# Recognition of RlpA by a helical minibinder

The target is the probable endolytic peptidoglycan transglycosylase RlpA from Rubrobacteraceae: MVAGLMVFSLAAFSNEAQAEPVVASWYGPGFEGALTASGEPFNPYAYTAAHPYLPFGTQLQVCYQGCVVVTVNDRGPFVGGRGLDLSQAAAQAIGLTGPGVAVVDAQVVGQQPYAATY

The starting design is a minibinder of 65 residues: QPLSAPFDKEPTVLQLAKYLFHKEHDIPDEEPQKKALKKAEKMYKKFKKLIKQGYSPNEAVELAQ

Co-folded model of the target and the binder:
């Protein structure tokens, strides 16, 4: 009996990066044009997010009552217990605007090649 | 102890505005956010002076409010 071939061809690490629950809030009305931590002007109508540490250009799928893909271009939130702060458009897309703060699922789904700005 | 601002680097004006806004509000309204941004602009000037005096970023944020 020979071949204990390893069957774990787990390229089944689908590498969807684990969706994780995170407390999310949102920001936007009145902040348009103020510079985010990446240096981009904040655009409340773009699908963007603030994250405490993910690299700028990281793309997250965020799901609550709907799903949206956002690009990390800012830092924060700076309120304990929260891990994500969405643009107004992203919050609208997932139904977060009414609740204001909720637990959402966030999953890294990509990176933009130009996120290497310090 | 209340949550303090987790600034280990110099914050931007927008980061200060979000910090001030989120301390008091869960639902973003335009006028409170505009007020928070104006306050953050004034606070940023004080913050820069305090950093030059040797305060840490978190101490400077508390004192500049």
């Amino acid at each position: 009996m020979v071949a204990g071939l390893m069957v774990f061809s787990l390229a089944a690490f689908s590498n969807e990066a684990q969706a994780e629950p995170v407390v999310a809030s949102w920001y936007g009305p009145g902040f348009e044009g103020a510079l985010t931590a990446s240096g981009e002007p904040f655009n409340p109508y773009a699908y963007t997010a603030a994250h405490p540490y993910l690299p700028f250009g990281t793309q997250l799928q965020v799901c609550y009552q709907g799903c949206v893909v956002v690009t990390v271009n800012d830092r924060g939130p700076f309120v304990g217990g929260r891990g994500l702060d969405l643009s107004q458009a992203a919050a609208q897309a997932i139904g977060l605007t009414g609740p204001g703060v909720a637990v959402v699922d966030a999953q890294v789904v990509g990176q933009q090649p130009y996120a290497a700005t310090y | 102890q209340p949550l303090s601002a987790p600034f280990d680097k110099e914050p931007t004006v927008l980061q200060l505005a979000k910090y001030l806004f989120h301390k008091e509000h869960d639902i973003p309204d335009e006028e409170p956010q505009k007020k928070a941004l104006k306050k953050a602009e004034k606070m940023y000037k004080k913050f820069k002076k305090l950093i030059k005096q040797g305060y840490s970023p978190n101490e400077a944020v508390e004192l500049a409010q």

The site offers two nonpolar patches, one around target Y27, F31 and L35, the other at target F78 and V79. Target D74, R82 and D85 add charge. The binder lays its first helix across the site, and the flanking loops and the start of its second helix supply further contacts.

All structures and outcomes here are computational predictions, untested by experiment. Each mutant carries substitutions in the binder and is compared with its parent, the best design up to that point.

## 1. Q33W

The predicted effect of Q33W is weaker binding. In the parent, Q33 of helix 2 lies against target G28, G30 and F31 and hydrogen-bonds to the G28 backbone. The mutant cannot be placed reliably, but a rigid indole probably fits this close backbone approach less well than a slender amide. Glutamine stays.

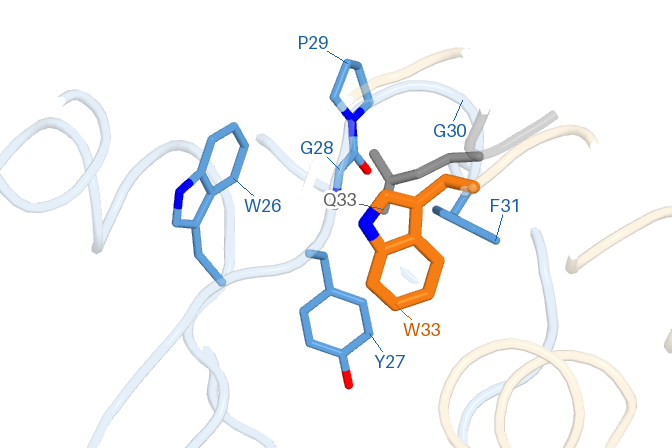
Q33W beside target W26 through F31, with the old side chain gray, the new one orange and target residues blue. Only one of the repeated predictions is pictured each time, with dashes for its possible hydrogen bonds; only those that persist from model to model count as bonds in the text.

## 2. F21V

Should F21V be adopted, the target is expected to be held about as tightly. Either side chain at this helix 1 position only grazes target F31. Binder H22 loses its hydrogen bonds to target R82 and D85, and binder D26 leaves target V101, with no evident net cost. The parent is retained.

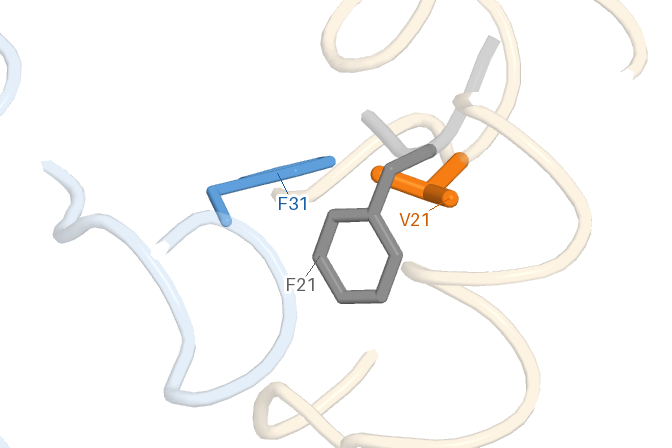
F21V beside target F31.

## 3. P28D and Q33A

Set against the parent, the P28D/Q33A mutant is predicted to bind less well. The parent's loop residue P28 rests on target W26 and Y27. Aspartate would bring charge to these rings, while alanine cannot make the side-chain hydrogen bond of binder Q33. The mutant's pose is uncertain and either change could be responsible. Neither is kept.

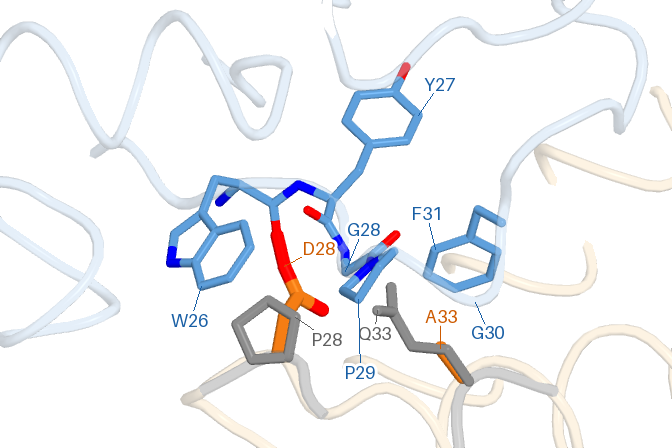
P28D and Q33A with target W26 through F31.

## 4. P28M

P28M is predicted to weaken binding. Methionine keeps the position nonpolar, yet no dependable pose emerges. Hydrophobicity alone seems insufficient beside target W26 and Y27, where proline's compact ring or its restraint of the binder loop may matter. Proline remains.

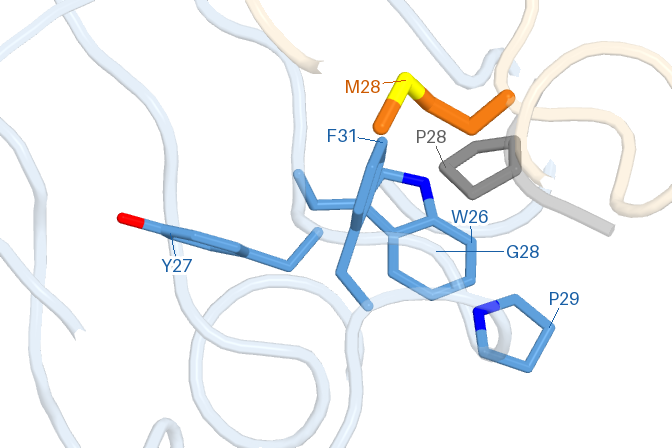
P28M near target W26, Y27 and G28.

## 5. L14N

With L14N, the binder is expected to hold the target more weakly. The parent's L14, in helix 1, nestles among target F31, A34, L35 and T36. Asparagine's contacts are unresolved, but burying an amide in this largely nonpolar patch would probably cost hydration without repayment. Leucine is retained.

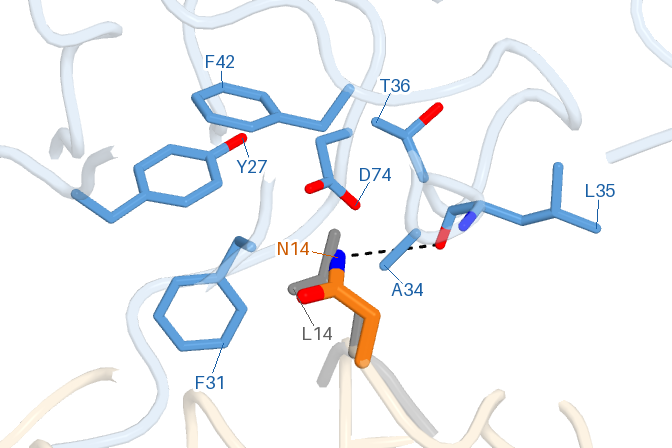
L14N among target F31, A34, L35 and T36.

## 6. Y44L

Compared with the parent, the Y44L mutant shows superior predicted binding. Neither residue at this helix 2 position makes steady contact with the target, and binder E30 loses its packing against target P29. The contacts do not explain the gain, although an effect on the binder's own fold is possible. This mutant becomes the parent.

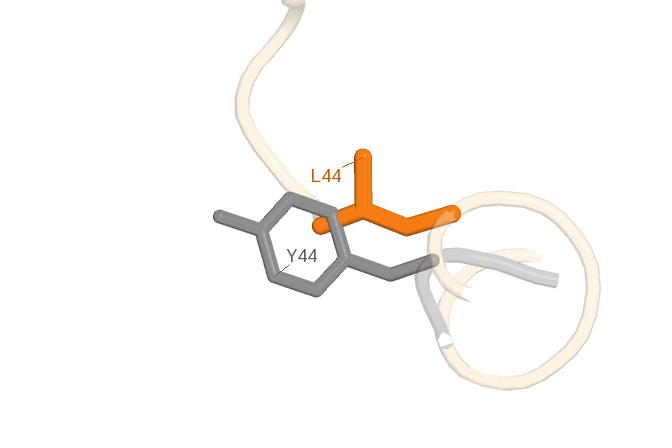
Y44L, with no target residue close enough to be drawn.

## 7. E30P

The expected effect of E30P is that binding gets weaker. Binder E30, at the start of helix 2, now only brushes target G30, so there is little direct contact to lose. The mutant has no trustworthy pose, and the cause remains unclear. The parent stands.

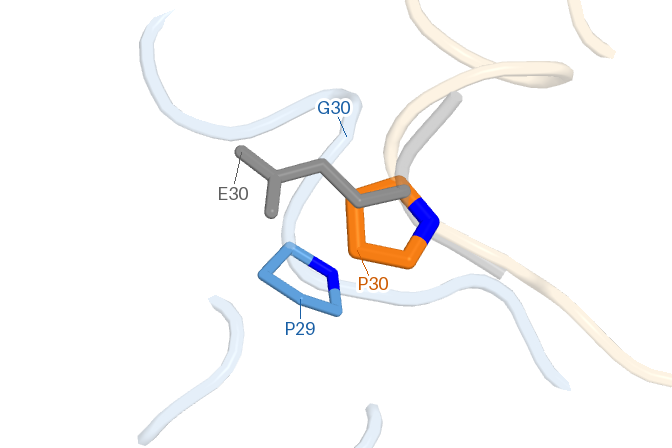
E30P beside target P29 and G30.

## 8. P28A

Should P28A be adopted, a looser hold on the target is predicted. Alanine offers target W26 and Y27 less surface than proline, and its placement is uncertain. Charged, long and small replacements have all fared worse, suggesting that the ring's shape or rigidity is what counts. Proline stays.

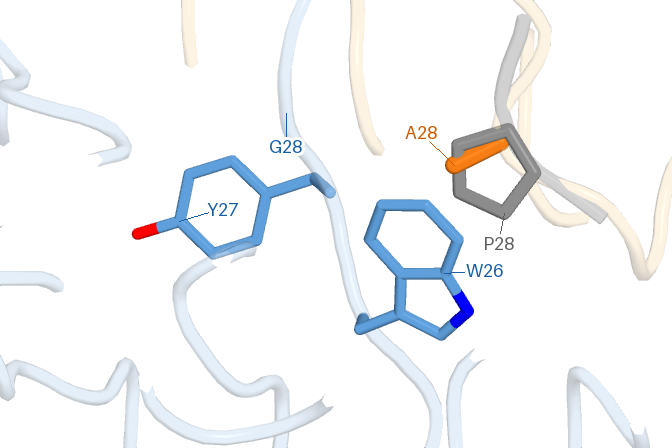
P28A with target W26, Y27 and G28.

## 9. F21V

Set against a parent that now carries Y44L, the F21V mutant is about equal in predicted binding. Both side chains again skim target F31, while binder E30 regains contact with target P29. The aromatic ring at binder position 21 appears to add little, but the substitution brings no advantage and is not kept.

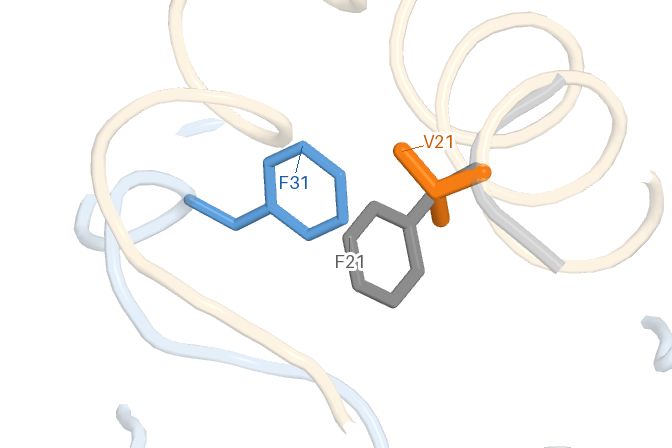
F21V next to target F31.

## 10. H22Y and D26E

Together, H22Y and D26E are predicted to weaken binding. In the parent, H22 of helix 1 touches target V79 and hydrogen-bonds to target R82 and D85. Binder D26, in the following loop, forms a salt bridge with that arginine and touches target V101. Longer side chains may overshoot these partners, but the pose is uncertain and the effects cannot be separated. Both are dropped.

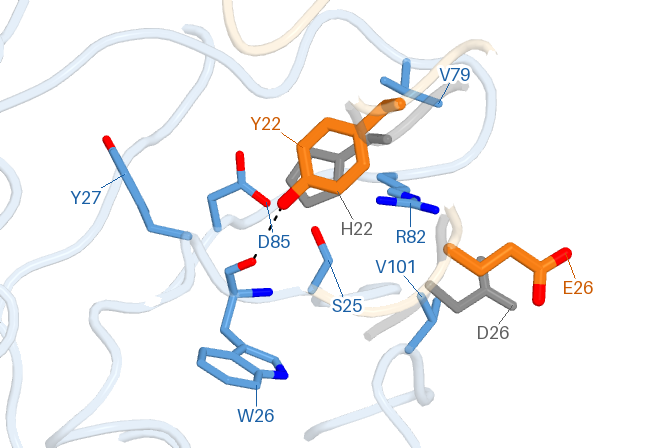
H22Y and D26E near target V79, R82, D85 and V101.

## 11. K23I and I27T

With K23I and I27T, the target is expected to be held more weakly. Binder K23, in helix 1, only grazes target V79, and binder I27, in the loop, lightly touches target W26 and T97 through G100. Such marginal contacts do not explain the decline, and the mutant cannot be positioned with confidence. The parent is unchanged.

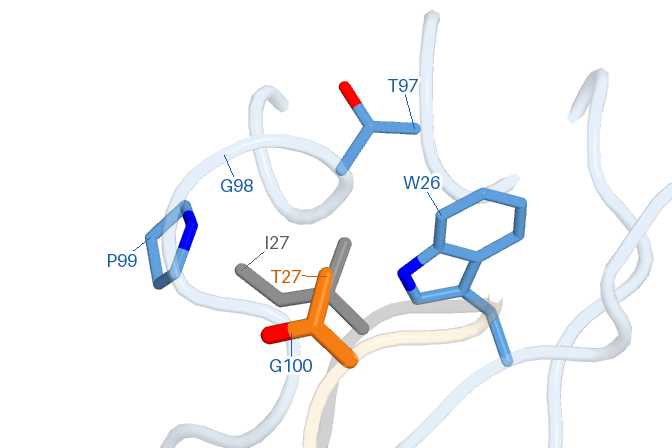
I27T beside target W26 and T97 through G100.

## 12. H22D

Against the parent, the H22D mutant has superior computed binding. Aspartate keeps histidine's packing against target V79 and R82, and trades its hydrogen bonds for a salt bridge to R82. That pairing plausibly outweighs the nearby like charge of target D85.

The surroundings also adjust. Binder K18 gives up target D74 and the R75 backbone, hydrogen-bonds to target S25 and approaches the positive charge of target R82. Binder L14 gains contact with target Y27, while binder Q33 loses its hydrogen bond to target G28. H22D is carried forward.

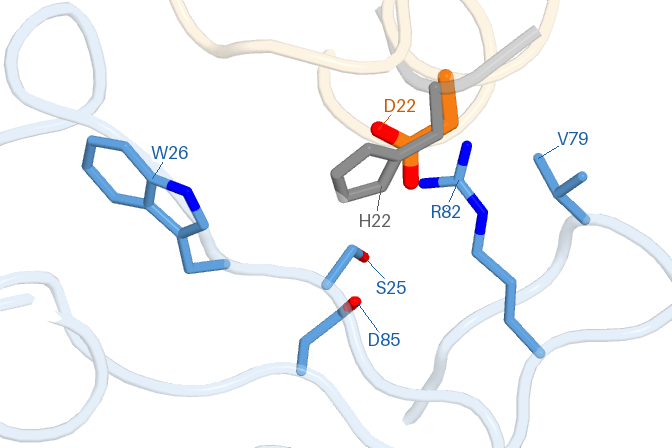
H22D with target S25, V79, R82 and D85.

## 13. K18R

The predicted effect of K18R is much weaker binding. The parent's K18, in helix 1, lies along target Y27 and F31, bonding to target S25 and pairing with target D85. Arginine keeps the rings and the salt bridge, and exchanges target S25 for D74 and the R75 backbone.

However, binder D22 no longer packs against target R82, and binder D26 loses both target R82 and V101. The larger cation appears to satisfy itself at its neighbors' expense. Lysine stays.

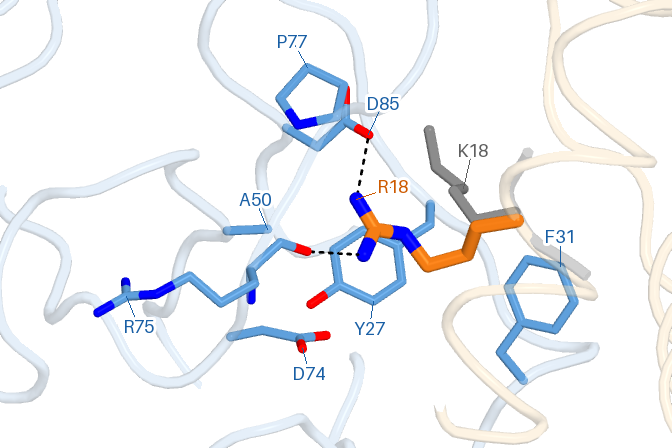
K18R among target Y27, F31, D74, R75 and D85.

## 14. T12I and Q15V

Should T12I and Q15V be adopted, a far weaker hold is predicted. The parent's loop residue T12 scarcely reaches target L35, while its Q15 lies against target F78. The mutant's pose is unresolved. Valine is short and a poorer helix former, so it may serve helix 1 badly, though isoleucine could also contribute. Neither is kept.

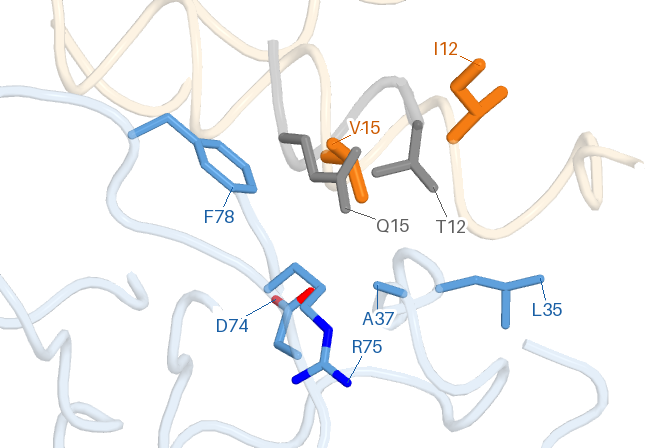
T12I and Q15V near target L35, A37 and F78.

## 15. L14Y and Y19F

Compared with the parent, the L14Y/Y19F mutant is far inferior in predicted binding. Binder L14 fits among target Y27, F31 and A34 through T36, and binder Y19 covers target F78 and V79. Tyrosine may crowd the first patch, or the lost hydroxyl may matter at the second. No reliable pose settles the question, and both are discarded.

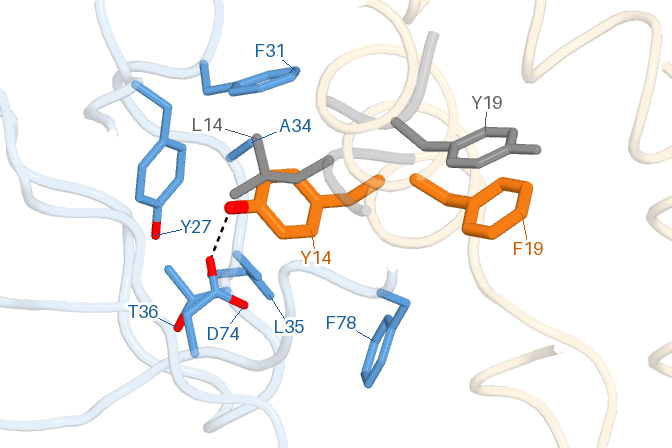
L14Y and Y19F with target Y27, F31, L35 and F78.

## 16. E10N and E30P

Together, E10N and E30P are predicted to strengthen binding. Binder position 10, in a loop, has no steady target contact before or after, and position 30 only brushes target P29 and G30 in either form. The contacts offer no explanation.

Proline often suits the start of a helix, and removing negative charge may help. Yet E30P alone fares worse in an earlier parent, so neither substitution can take sole credit. Both are carried forward.

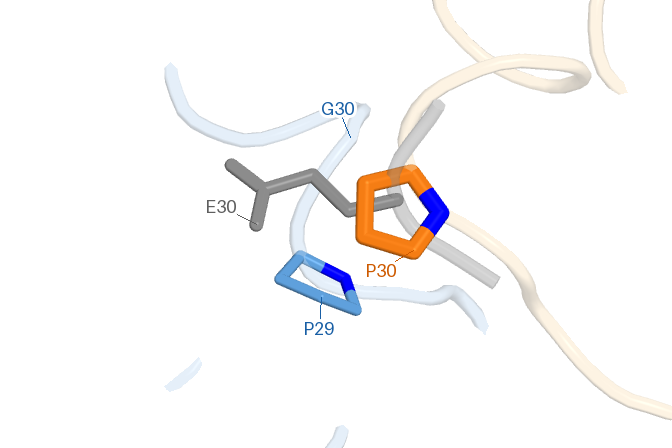
E30P next to target P29 and G30.

## 17. Q15V and K18V

With Q15V and K18V, the target is expected to be held far more weakly. No firm pose emerges, but valine cannot reproduce binder K18's hydrogen bond to target S25 or its salt bridge to target D85. Q15V, beside target F78, also appears in an earlier large decline, so the blame cannot be assigned to K18V alone. The parent stands.

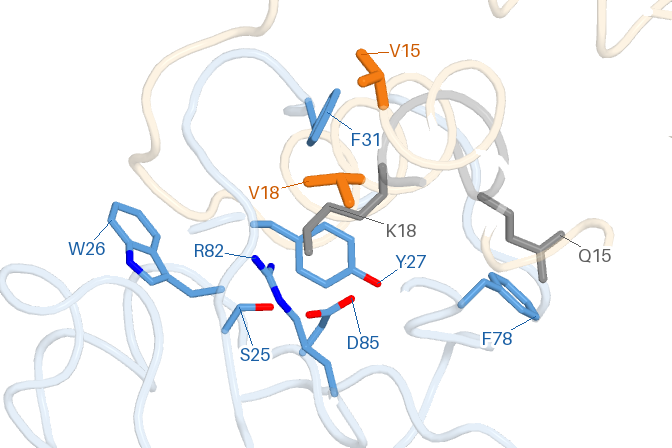
Q15V and K18V laid onto the earlier design's pose, near target S25, Y27, F31, F78 and D85.

## 18. S4N and K34R

Set against the parent, the S4N/K34R mutant shows inferior predicted binding. In the parent's opening loop, S4 packs against target F78, pairs with it backbone to backbone, and hydrogen-bonds to the backbone of target V79, G81 and R82. Asparagine merely skims this loop, perhaps because it is too large to tuck in.

Binder position 34 loses only a glancing contact with target G30. S4N is thus the likelier cause, though it is not tested alone. Neither is kept.

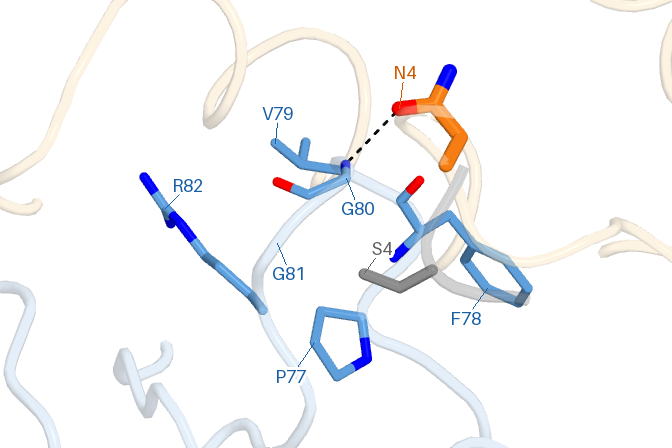
S4N beside target P77 through R82.

## 19. P32K

P32K is predicted to weaken binding. Neither residue at this helix 2 position steadily touches the target, but binder F21, which in this parent rests on target F31, loses that contact. Proline may help indirectly by setting the local geometry, and it is retained.

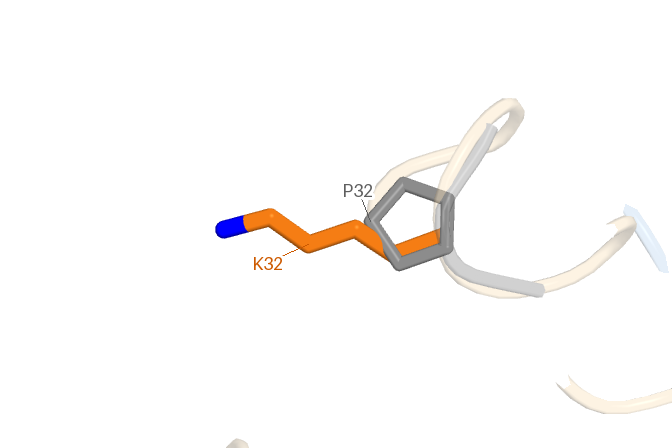
P32K, with no target residue near enough to be drawn.

## What the target asks of a binder

The best design carries E10N, H22D, E30P and Y44L, and is predicted to bind far better than the starting design, with a confidently modelled interface: QPLSAPFDKNPTVLQLAKYLFDKEHDIPDPEPQKKALKKAEKMLKKFKKLIKQGYSPNEAVELAQ

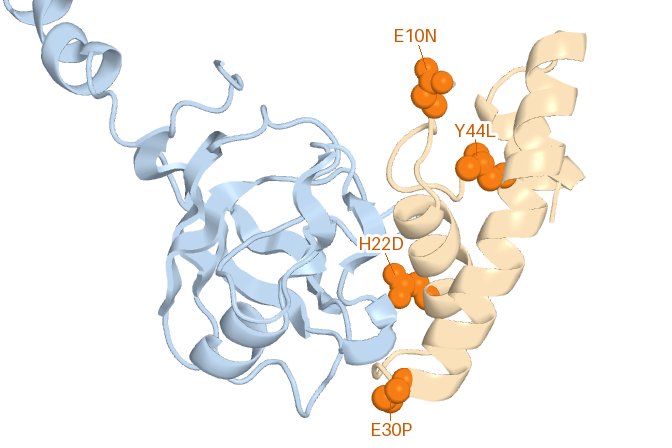
The final complex, with the target pale blue, the binder pale orange and side chains that differ from the start as orange spheres.

The predictions favor closely fitted nonpolar contacts on both patches. Around target Y27 and F31, this means leucine at binder position 14, proline at 28 and glutamine at 33, supported by binder A17, F21 and L37. Target F78 is covered by binder A5, F7, Q15 and Y19, while a small serine at binder position 4 bonds to the target loop's backbone.

At the charged part of the site, they favor lysine at binder position 18, reaching target S25 and D85, and aspartates at binder positions 22 and 26, both paired with target R82. Positions with little or no target contact also count, as Y44L and P32K show in opposite directions.

The predictions disfavor an amide at binder position 14, arginine at 18, tryptophan at 33 and every tested replacement of proline at 28. Less certainly, because the evidence comes from paired substitutions, they also disfavor valine at 15 or 18 and larger side chains at 4, 14, 22 and 26.